Side-chain substitutions in a minibinder against a Hymenobacter HEPN protein

A tyrosine flanked by a glutamate and a proline marks a surface loop of the target, a HEPN AbiU2-like domain-containing protein from Hymenobacter. The site spans this loop, the acidic helix after it and a basic stretch near the N terminus. The binder is an 80-residue minibinder.

Target sequence: MEEAARIRDYLPRRFKNEREQEYINALWQAFEQNYLAGQYQFALLAYHMLFMSCVYCAIWQIKGNRKVLLENALILHQDEDKILNASSPFNFSEMQERAVFSLLRLVNCERQHIGKLKKLVDDRNNMAHANGNIYYTSEALANSKTREVLALLDIIHDLMRPVVQECFKQFLLNSHDPELREYPMEEDQIQEVLIYTNYFSPNNEEACLNFDLEPLRTHEHFDNMQSLFDKFCTIHADY

Starting binder sequence: MSLIEKFKQKLSEIFKGLPPRYFILIRYAAAGPKFDKKTYKDFKKLLKNFKKRYGGEPGFTDEFFDDLDDVIDDFFDELS

The predicted pose of the binder on its target:
């Protein structure tokens, strides 16, 4: 139960859209209530939706930070318009889940791992269909499945690290001038432009805490970038 | 009550009942900027960004944004 809660470290602490926040809270409550009642099959159906939400946030970050690569990969793709015109990560639910995982090849996700991700969809389908079978009849089986999901999210997180760090670098480069940036106050710029816009999770924030500022040291506004970085680290630590 | 304090009060009235995460304009007003031409441009930019990000969500109506725009314009007109 406590280990399964680690999935929240792969989702934003707070969503820009309150309705998105309500949706994720409802999924977690459904998981928790069914798990505590010993209804592990139904708990794991909710957990799969949390897992897909994590994947959709990763695809959203690829869309925002590897746009040309994504556009080239989508030439003649049947879902090209759905992906390019998405206004939130949850619009990716209009794609087949198995097709979504193939986009992780843009961050060098190996075919064996994509296969494991697709197997999670097969497992969900088995749980969701009226096929006469009973699944996950024990807490130990349920915990084993949640560990499998988390292990794959750990892999995705590691693959996404360069995308997340590049996103953070561009944020510093675009946000250092208080007269030109969207928000004069540093905390508002960080929260609105970096975190909300990119659906940053606590694990995405953690990936940026050790960001190497030395390559930016010769920039004429380096001190402003250092100030933003320090404020970001303070905001993260205060959670 | 000074013009600046009246401005801050009017902002607080518009945002009354909203969660503190939305108090972006209030935080900037509280930071004590010089209320000059540059600050006017900052408030207009903040309003534009707020409308772009939150417009159309429950509670963020055209009337809300018109009221906010009027409060900003009236305050800076009185300072000029």
């Amino acid at each position: 139960m406590e280990e399964a809660a680690r999935i929240r470290d792969y989702l934003p602490r707070r969503f820009k859209n309150e309705r998105e926040q309500e949706y994720i809270n409802a999924l977690w409550q459904a998981f928790e209530q069914n798990y505590l009642a010993g209804q592990y099959q139904f708990a794991l159906l909710a957990y799969h939706m949390l897992f897909m939400s994590c994947v959709y946030c990763a695809i959203w970050q690829i869309k925002g930070n590897r746009k040309v690569l994504l556009e080239n990969a989508l030439i003649l793709h049947q879902d090209e318009d759905k992906i390019l015109n998405a206004s939130s990560p949850f619009n990716f639910s209009e794609m087949q889940e198995r097709a979504v995982f193939s986009l992780l090849r843009l961050v060098n996700c190996e075919r064996q791992h994509i296969g494991k991700l697709k197997k999670l969809v097969d497992d969900r389908n088995n749980m969701a269909h009226a096929n006469g079978n009973i699944y996950y009849t024990s807490e130990a089986l349920a915990n084993s499945k949640t560990r499998e999901v988390l292990a794959l999210l750990d892999i995705i997180h590691d693959l996404m690290r360069p995308v997340v760090q590049e996103c953070f670098k561009q944020f510093l480069l675009n946000s250092h001038d208080p007269e030109l940036r969207e928000y004069p106050m540093e905390e508002d710029q960080i929260q609105e432009v970096l975190i909300y816009t990119n659906y940053f999770s606590p694990n995405n924030e953690e990936a940026c805490l050790n960001f190497d500022l030395e390559p930016l040291r010769t920039h004429e506004h380096f001190d402003n970038m250092q100030s933003l970085f320090d404020k970001f680290c303070t905001i993260h630590a205060d959670y | 009550m000074s013009l600046i304090e009246k401005f801050k009060q009017k902002l607080s009235e518009i945002f009354k009942g909203l969660p503190p995460r939305y108090f972006i304009l209030i935080r900037y007003a509280a930071a004590g900027p010089k209320f000059d031409k540059k600050t006017y441009k900052d408030f207009k930019k903040l309003l534009k960004n707020f409308k772009k990000r939150y417009g159309g969500e429950p509670g963020f109506t055209d009337e809300f944004f018109d009221d906010l725009d009027d409060v900003i314009d009236d305050f800076f007109d009185e300072l000029s």

In the starting design, binder helices 2 and 3 meet the target around Tyr183 and Pro184 and make polar contacts with its Asp188 and Glu192. A binder loop reaches the target segment from Arg14 to Glu18. Every structure and binding outcome here is a prediction from modeling, not a measurement. Each step makes a substitution in the template, meaning the best design so far, and is judged against it.

Step 1. Checked in silico, Y28F looks like a large downgrade. In the template, Tyr28 on binder helix 2 rests against target Pro184, whereas the variant cannot be placed on the target with confidence. Phenylalanine keeps the ring and lacks only the hydroxyl, which has no identified hydrogen bond to the target, so the contacts do not explain the loss. The template is unchanged.

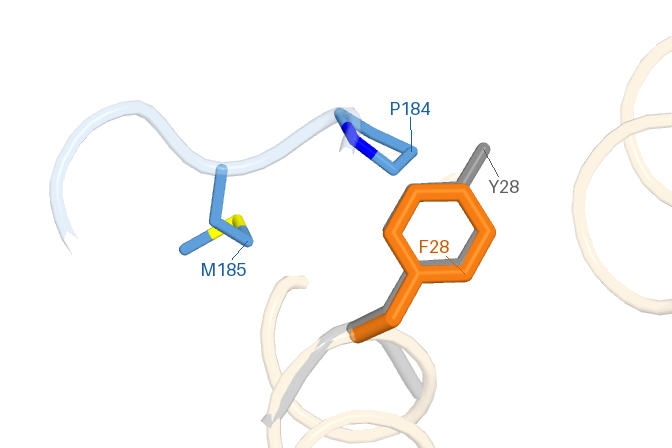
Y28F overlaid on the template's pose, with the old side chain in gray, the new one in orange and target Pro184 and Met185 in blue. In every panel, a dashed line is a polar contact in that particular model; a bond that most other predictions lack is treated as absent in the text.

Step 2. What N49K is predicted to do to binding is weaken it sharply. Asn49 on binder helix 3 hydrogen-bonds to the backbone of target Glu182 and lies against Glu182 and Tyr183. The lysine variant yields no reliable complex. Although a positive charge might seem suited to a neighboring glutamate, a short amide probably fits the loop backbone better. Asn49 stays.

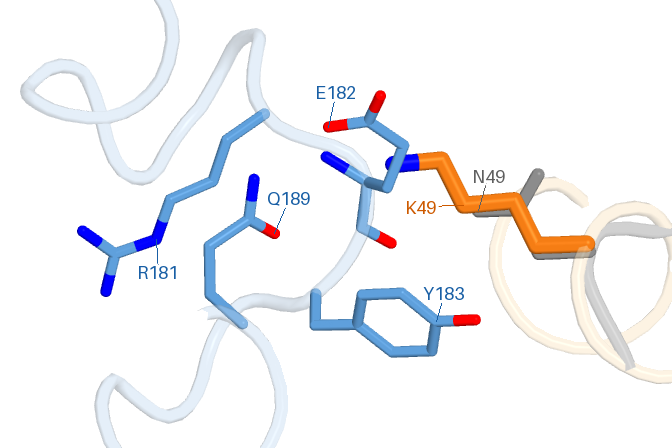
N49K overlaid on the template's pose, beside target Arg181, Glu182, Tyr183 and Gln189.

Step 3. In our computational screen, K38M is predicted to weaken binding greatly. Lys38 on binder helix 3 touches target Glu179, and with methionine the binder's position becomes uncertain. Methionine offers a flexible chain but no charge, which suggests that a positive group is useful beside this acidic part of the loop. Lys38 is retained.

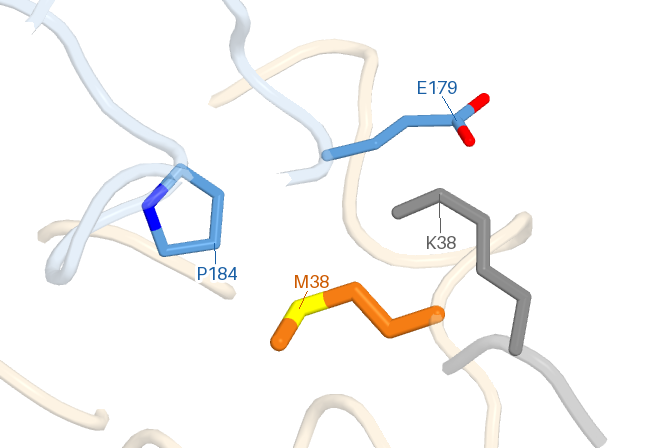
K38M overlaid on the template's pose, near target Glu179 and Pro184.

Step 4. Modeled in the complex, D42M looks like an upgrade. Asp42 on binder helix 3 contacts target Pro184. Met42 keeps that contact and also reaches Glu179, while binder Lys45 gains a hydrogen bond to the backbone of target Leu180. The benefit plausibly comes from covering the proline with a longer, nonpolar side chain and removing a negative charge near an acidic loop. D42M is carried forward in the template.

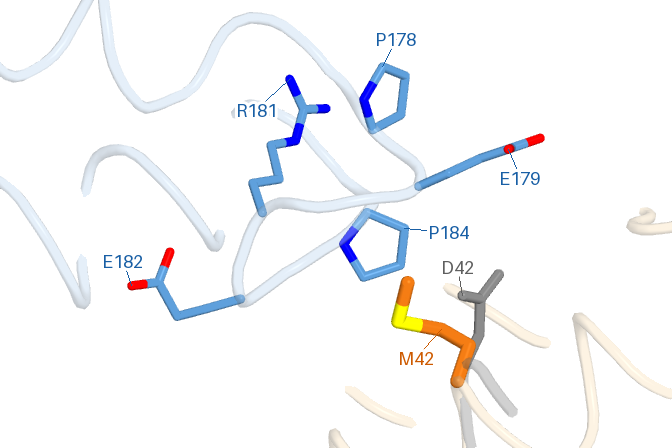
D42M with target Pro178, Glu179, Arg181, Glu182 and Pro184.

Step 5. The expected effect of N49Q on binding is to weaken it severely. Binder Asn49 still bonds to the backbone of target Glu182 and touches Tyr183 in the template, but the glutamine variant has no dependable placement. Because glutamine carries the same amide one methylene farther out, reach appears to matter as well as chemistry. The substitution is dropped.

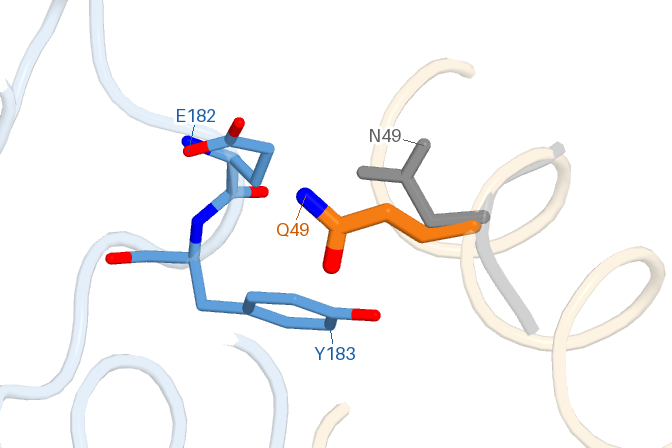
N49Q overlaid on the template's pose, beside target Glu182 and Tyr183.

Step 6. The screen predicts that L46F makes binding much weaker. Leu46 on binder helix 3 sits against both Tyr183 and Pro184 of the target, whereas Phe46 retains only Tyr183. Binder Arg53 gains bonds to target Glu182 and Tyr183, but the binder loses hydrogen bonds from Asn49 to the Glu182 backbone and from Arg21 to Tyr196, along with Met42's contact with Glu179. The bulky ring may shift how the binder sits on the loop. Leu46 stays.

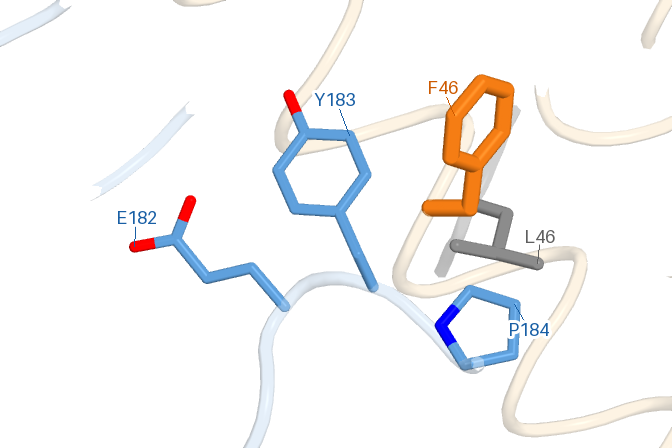
L46F with target Glu182, Tyr183 and Pro184.

Step 7. Tested in silico, N49Y looks like a major setback. A large aromatic ring replaces the binder amide that bonds to the backbone of target Glu182, and no trustworthy arrangement of the two proteins emerges. Lysine, glutamine and tyrosine differ chemically but are all larger than asparagine, so limited room is a reasonable shared explanation. The template keeps Asn49.

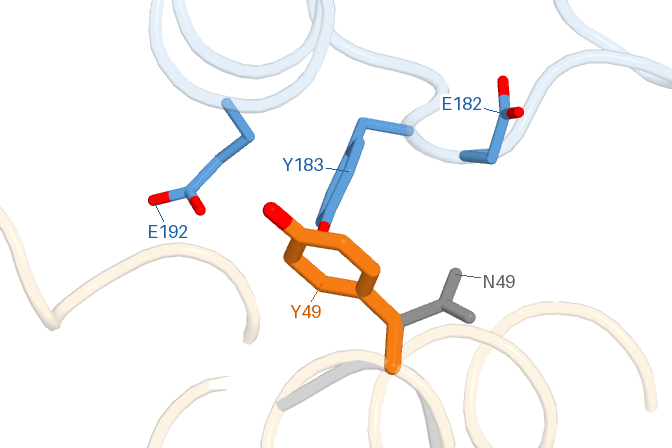
N49Y overlaid on the template's pose, near target Glu182, Tyr183 and Glu192.

Step 8. What L46I does to predicted binding is weaken it markedly. Like leucine, binder Ile46 contacts target Tyr183 and Pro184. Binder Tyr22 and Tyr28 gain hydrogen bonds to the target backbone, while binder Ile24, Ala31 and Met42 lose their packing against Asp188, Met185 and Glu179, respectively. Branching closer to the backbone may disturb the wider fit, although the contacts at position 46 itself do not explain the result. Leucine is retained.

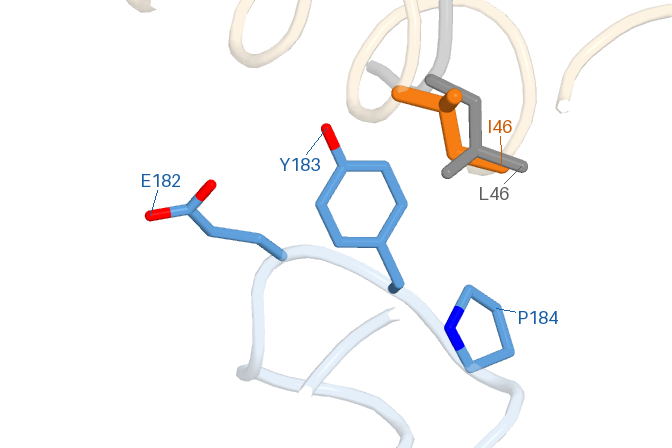
L46I with target Glu182, Tyr183 and Pro184.

Step 9. In our screen, I24F is predicted to strengthen binding. On binder helix 2, Phe24 meets the same target residues as Ile24, namely Tyr183, Asp188 and Glu192, and its broader ring probably fills the space among them better. Binder Arg53 also switches its salt bridge from target Glu192 to Glu182 and gains a hydrogen bond from its own backbone to Lys16. Binder Asn49 shifts its packing from Tyr183 to Glu182, and Arg21 stops packing against target Arg14. The template becomes I24F+D42M.

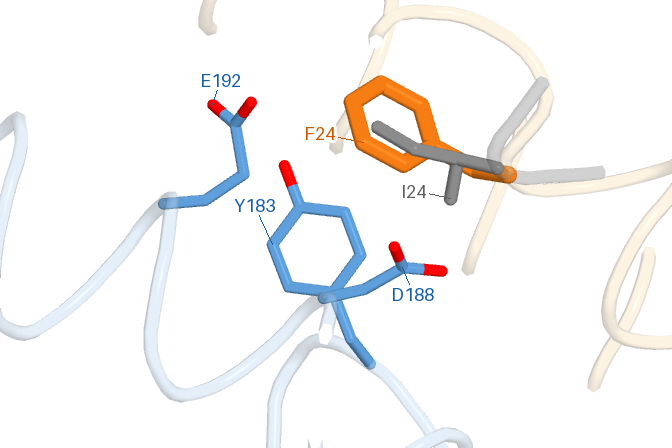
I24F with target Tyr183, Asp188 and Glu192.

Step 10. Checked computationally, R21Y looks like a steep downgrade. Arg21, in the binder loop, hydrogen-bonds to the backbone of target Phe15 and Lys16 and lies against Tyr196. With tyrosine, the model finds no convincing binding mode. A phenol could still pack, but it presumably cannot replace the reach and spread of hydrogen-bond donors that arginine provides. Arg21 stays.

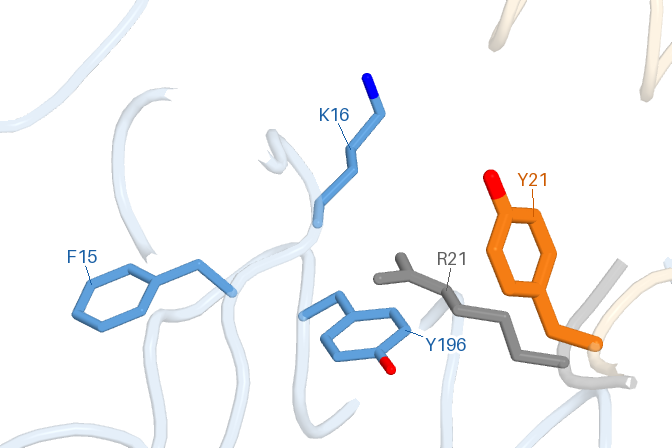
R21Y overlaid on the template's pose, beside target Phe15, Lys16 and Tyr196.

Step 11. What R21E is expected to do to binding is weaken it. Binder Glu21 forms a salt bridge with target Arg14, which also gains a hydrogen bond to binder Tyr22. However, position 21 gives up its backbone bonds and its contact with Tyr196, and target Lys16 loses its links to binder Arg53 and Glu57. Pairing with Arg14 apparently does not repay the loss of this network. The template is unchanged.

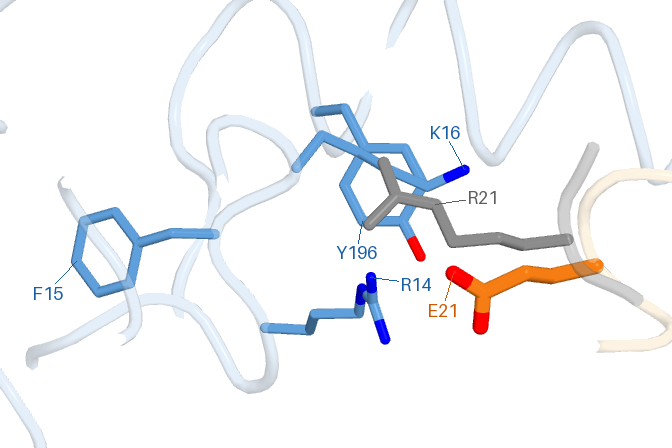
R21E with target Arg14, Phe15, Lys16 and Tyr196.

Step 12. By computation, Y54W leaves binding about the same. Tyr54 on binder helix 3 contacts target Lys16 and Glu192 and hydrogen-bonds to the latter, whereas Trp54 only grazes Tyr183 and Glu192. Binder Arg21 gains a salt bridge to Glu192, while hydrogen bonds from binder Arg21, Asn49 and Arg53 to target Phe15, Glu182 and Lys16, respectively, disappear. The new charge pair may offset these losses. With no clear gain, the template keeps Tyr54.

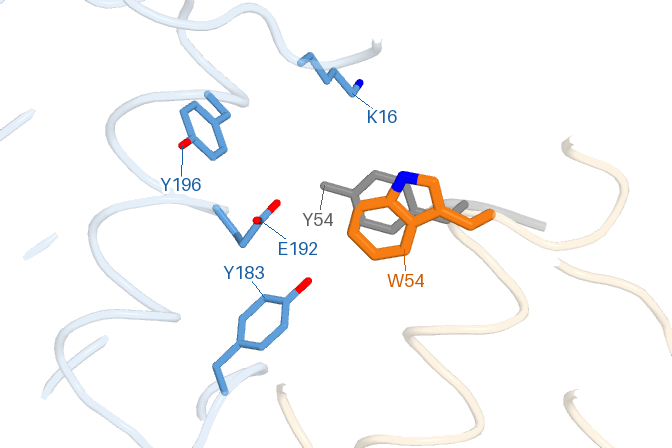
Y54W with target Lys16, Tyr183, Glu192 and Tyr196.

Step 13. Assessed in silico, R27I looks far worse than the template. Arg27 on binder helix 2 forms a salt bridge with target Asp188, and the isoleucine variant cannot be positioned reliably. A short, branched hydrocarbon cannot pair with a carboxylate, so the missing salt bridge is a likely cause. Arg27 is retained.

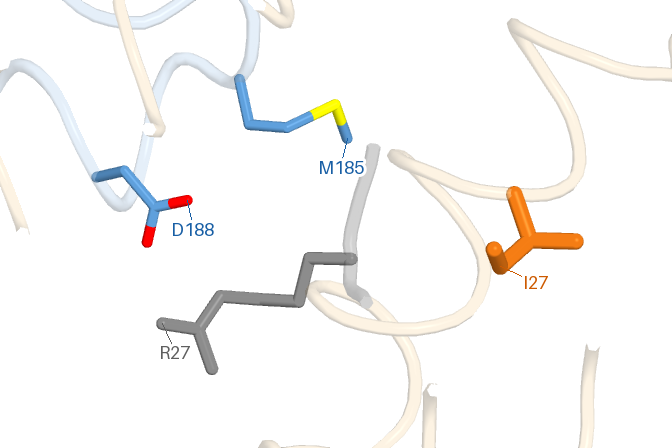
R27I overlaid on the template's pose, near target Met185 and Asp188.

Step 14. The modeled effect of L46K on binding is to weaken it greatly. Binder Leu46 covers the rings of target Tyr183 and Pro184, and with lysine there is no credible complex. Burying a charge against these rings is probably costly. Together with the phenylalanine and isoleucine results, this suggests that both leucine's shape and its nonpolar character matter. Leu46 stays.

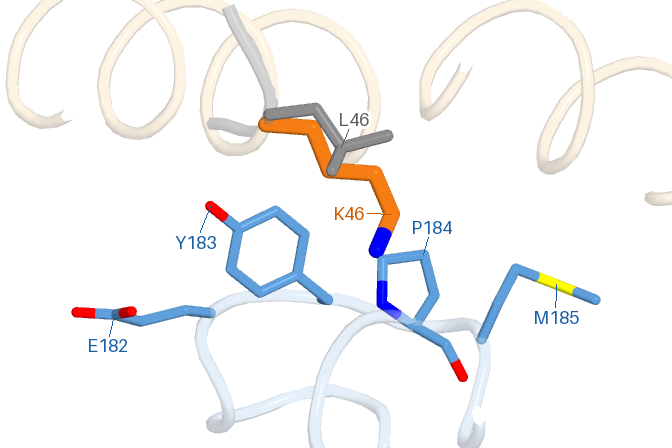
L46K overlaid on the template's pose, beside target Glu182, Tyr183, Pro184 and Met185.

Step 15. Our screen predicts that R27L weakens binding sharply. The substitution removes the binder's charged partner for target Asp188 and leaves the bound arrangement unresolved. Leucine suits a helix better than isoleucine does, yet both fare poorly, which points to the loss of arginine's charge and reach more than to helix stability. The template is unchanged.

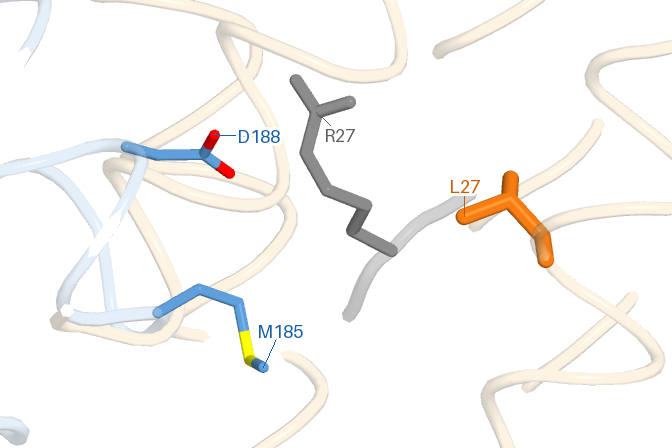
R27L overlaid on the template's pose, near target Met185 and Asp188.

Step 16. Checked in silico on the current template, Y28F looks like an upgrade. Binder Tyr28 touches target Pro184, while Phe28 lies against both Pro184 and Met185, a nonpolar patch that plausibly suits the plain ring. Binder Met42, Lys45 and Arg53 gain packing against target Pro178, Leu180 and Tyr183, respectively, although Lys45 and Asn49 lose hydrogen bonds to the backbone of Arg181 and Glu182. The same substitution is strongly disfavored in step 1, so its effect depends on I24F, D42M or both. Y28F is carried forward.

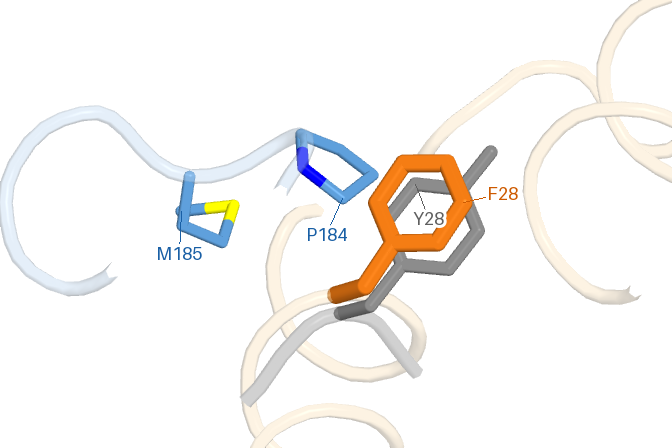
Y28F with target Pro184 and Met185.

The best design overall is I24F+Y28F+D42M. It has a confidently modeled interface and is predicted to bind far better than the starting design.

Final binder sequence: MSLIEKFKQKLSEIFKGLPPRYFFLIRFAAAGPKFDKKTYKMFKKLLKNFKKRYGGEPGFTDEFFDDLDDVIDDFFDELS

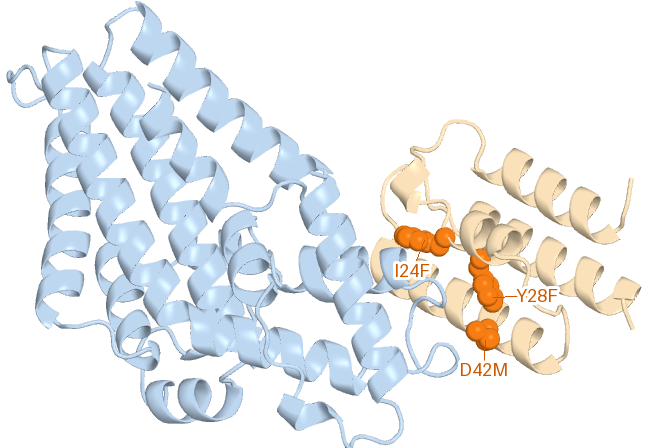
The whole final complex, with the target in pale blue, the binder in pale orange and the side chains of I24F+Y28F+D42M as orange spheres.

Against this target, the predictions favor a closely fitted nonpolar surface over Tyr183, Pro184 and Met185. The binder supplies it with phenylalanine at 24, methionine at 42, leucine at 46 and, in that setting, phenylalanine at 28. Around this center, they favor binder Arg27 opposite target Asp188, Lys38 opposite Glu179, and Arg21 against the backbone of Phe15 and Lys16. Binder position 49 prefers the compact asparagine, perhaps mainly for its size, since its hydrogen bond is absent from the final model. Position 54 accepts tyrosine or tryptophan. Binder Tyr22, Arg53 and Glu57 add polar contacts whose importance is untested.

The predictions argue against larger side chains at 49, nonpolar replacements at 27 or 38, tyrosine or glutamate at 21, and an aromatic, beta-branched or positively charged residue at 46. They also disfavor phenylalanine at 28 on its own, supporting it only alongside the changes at 24 and 42.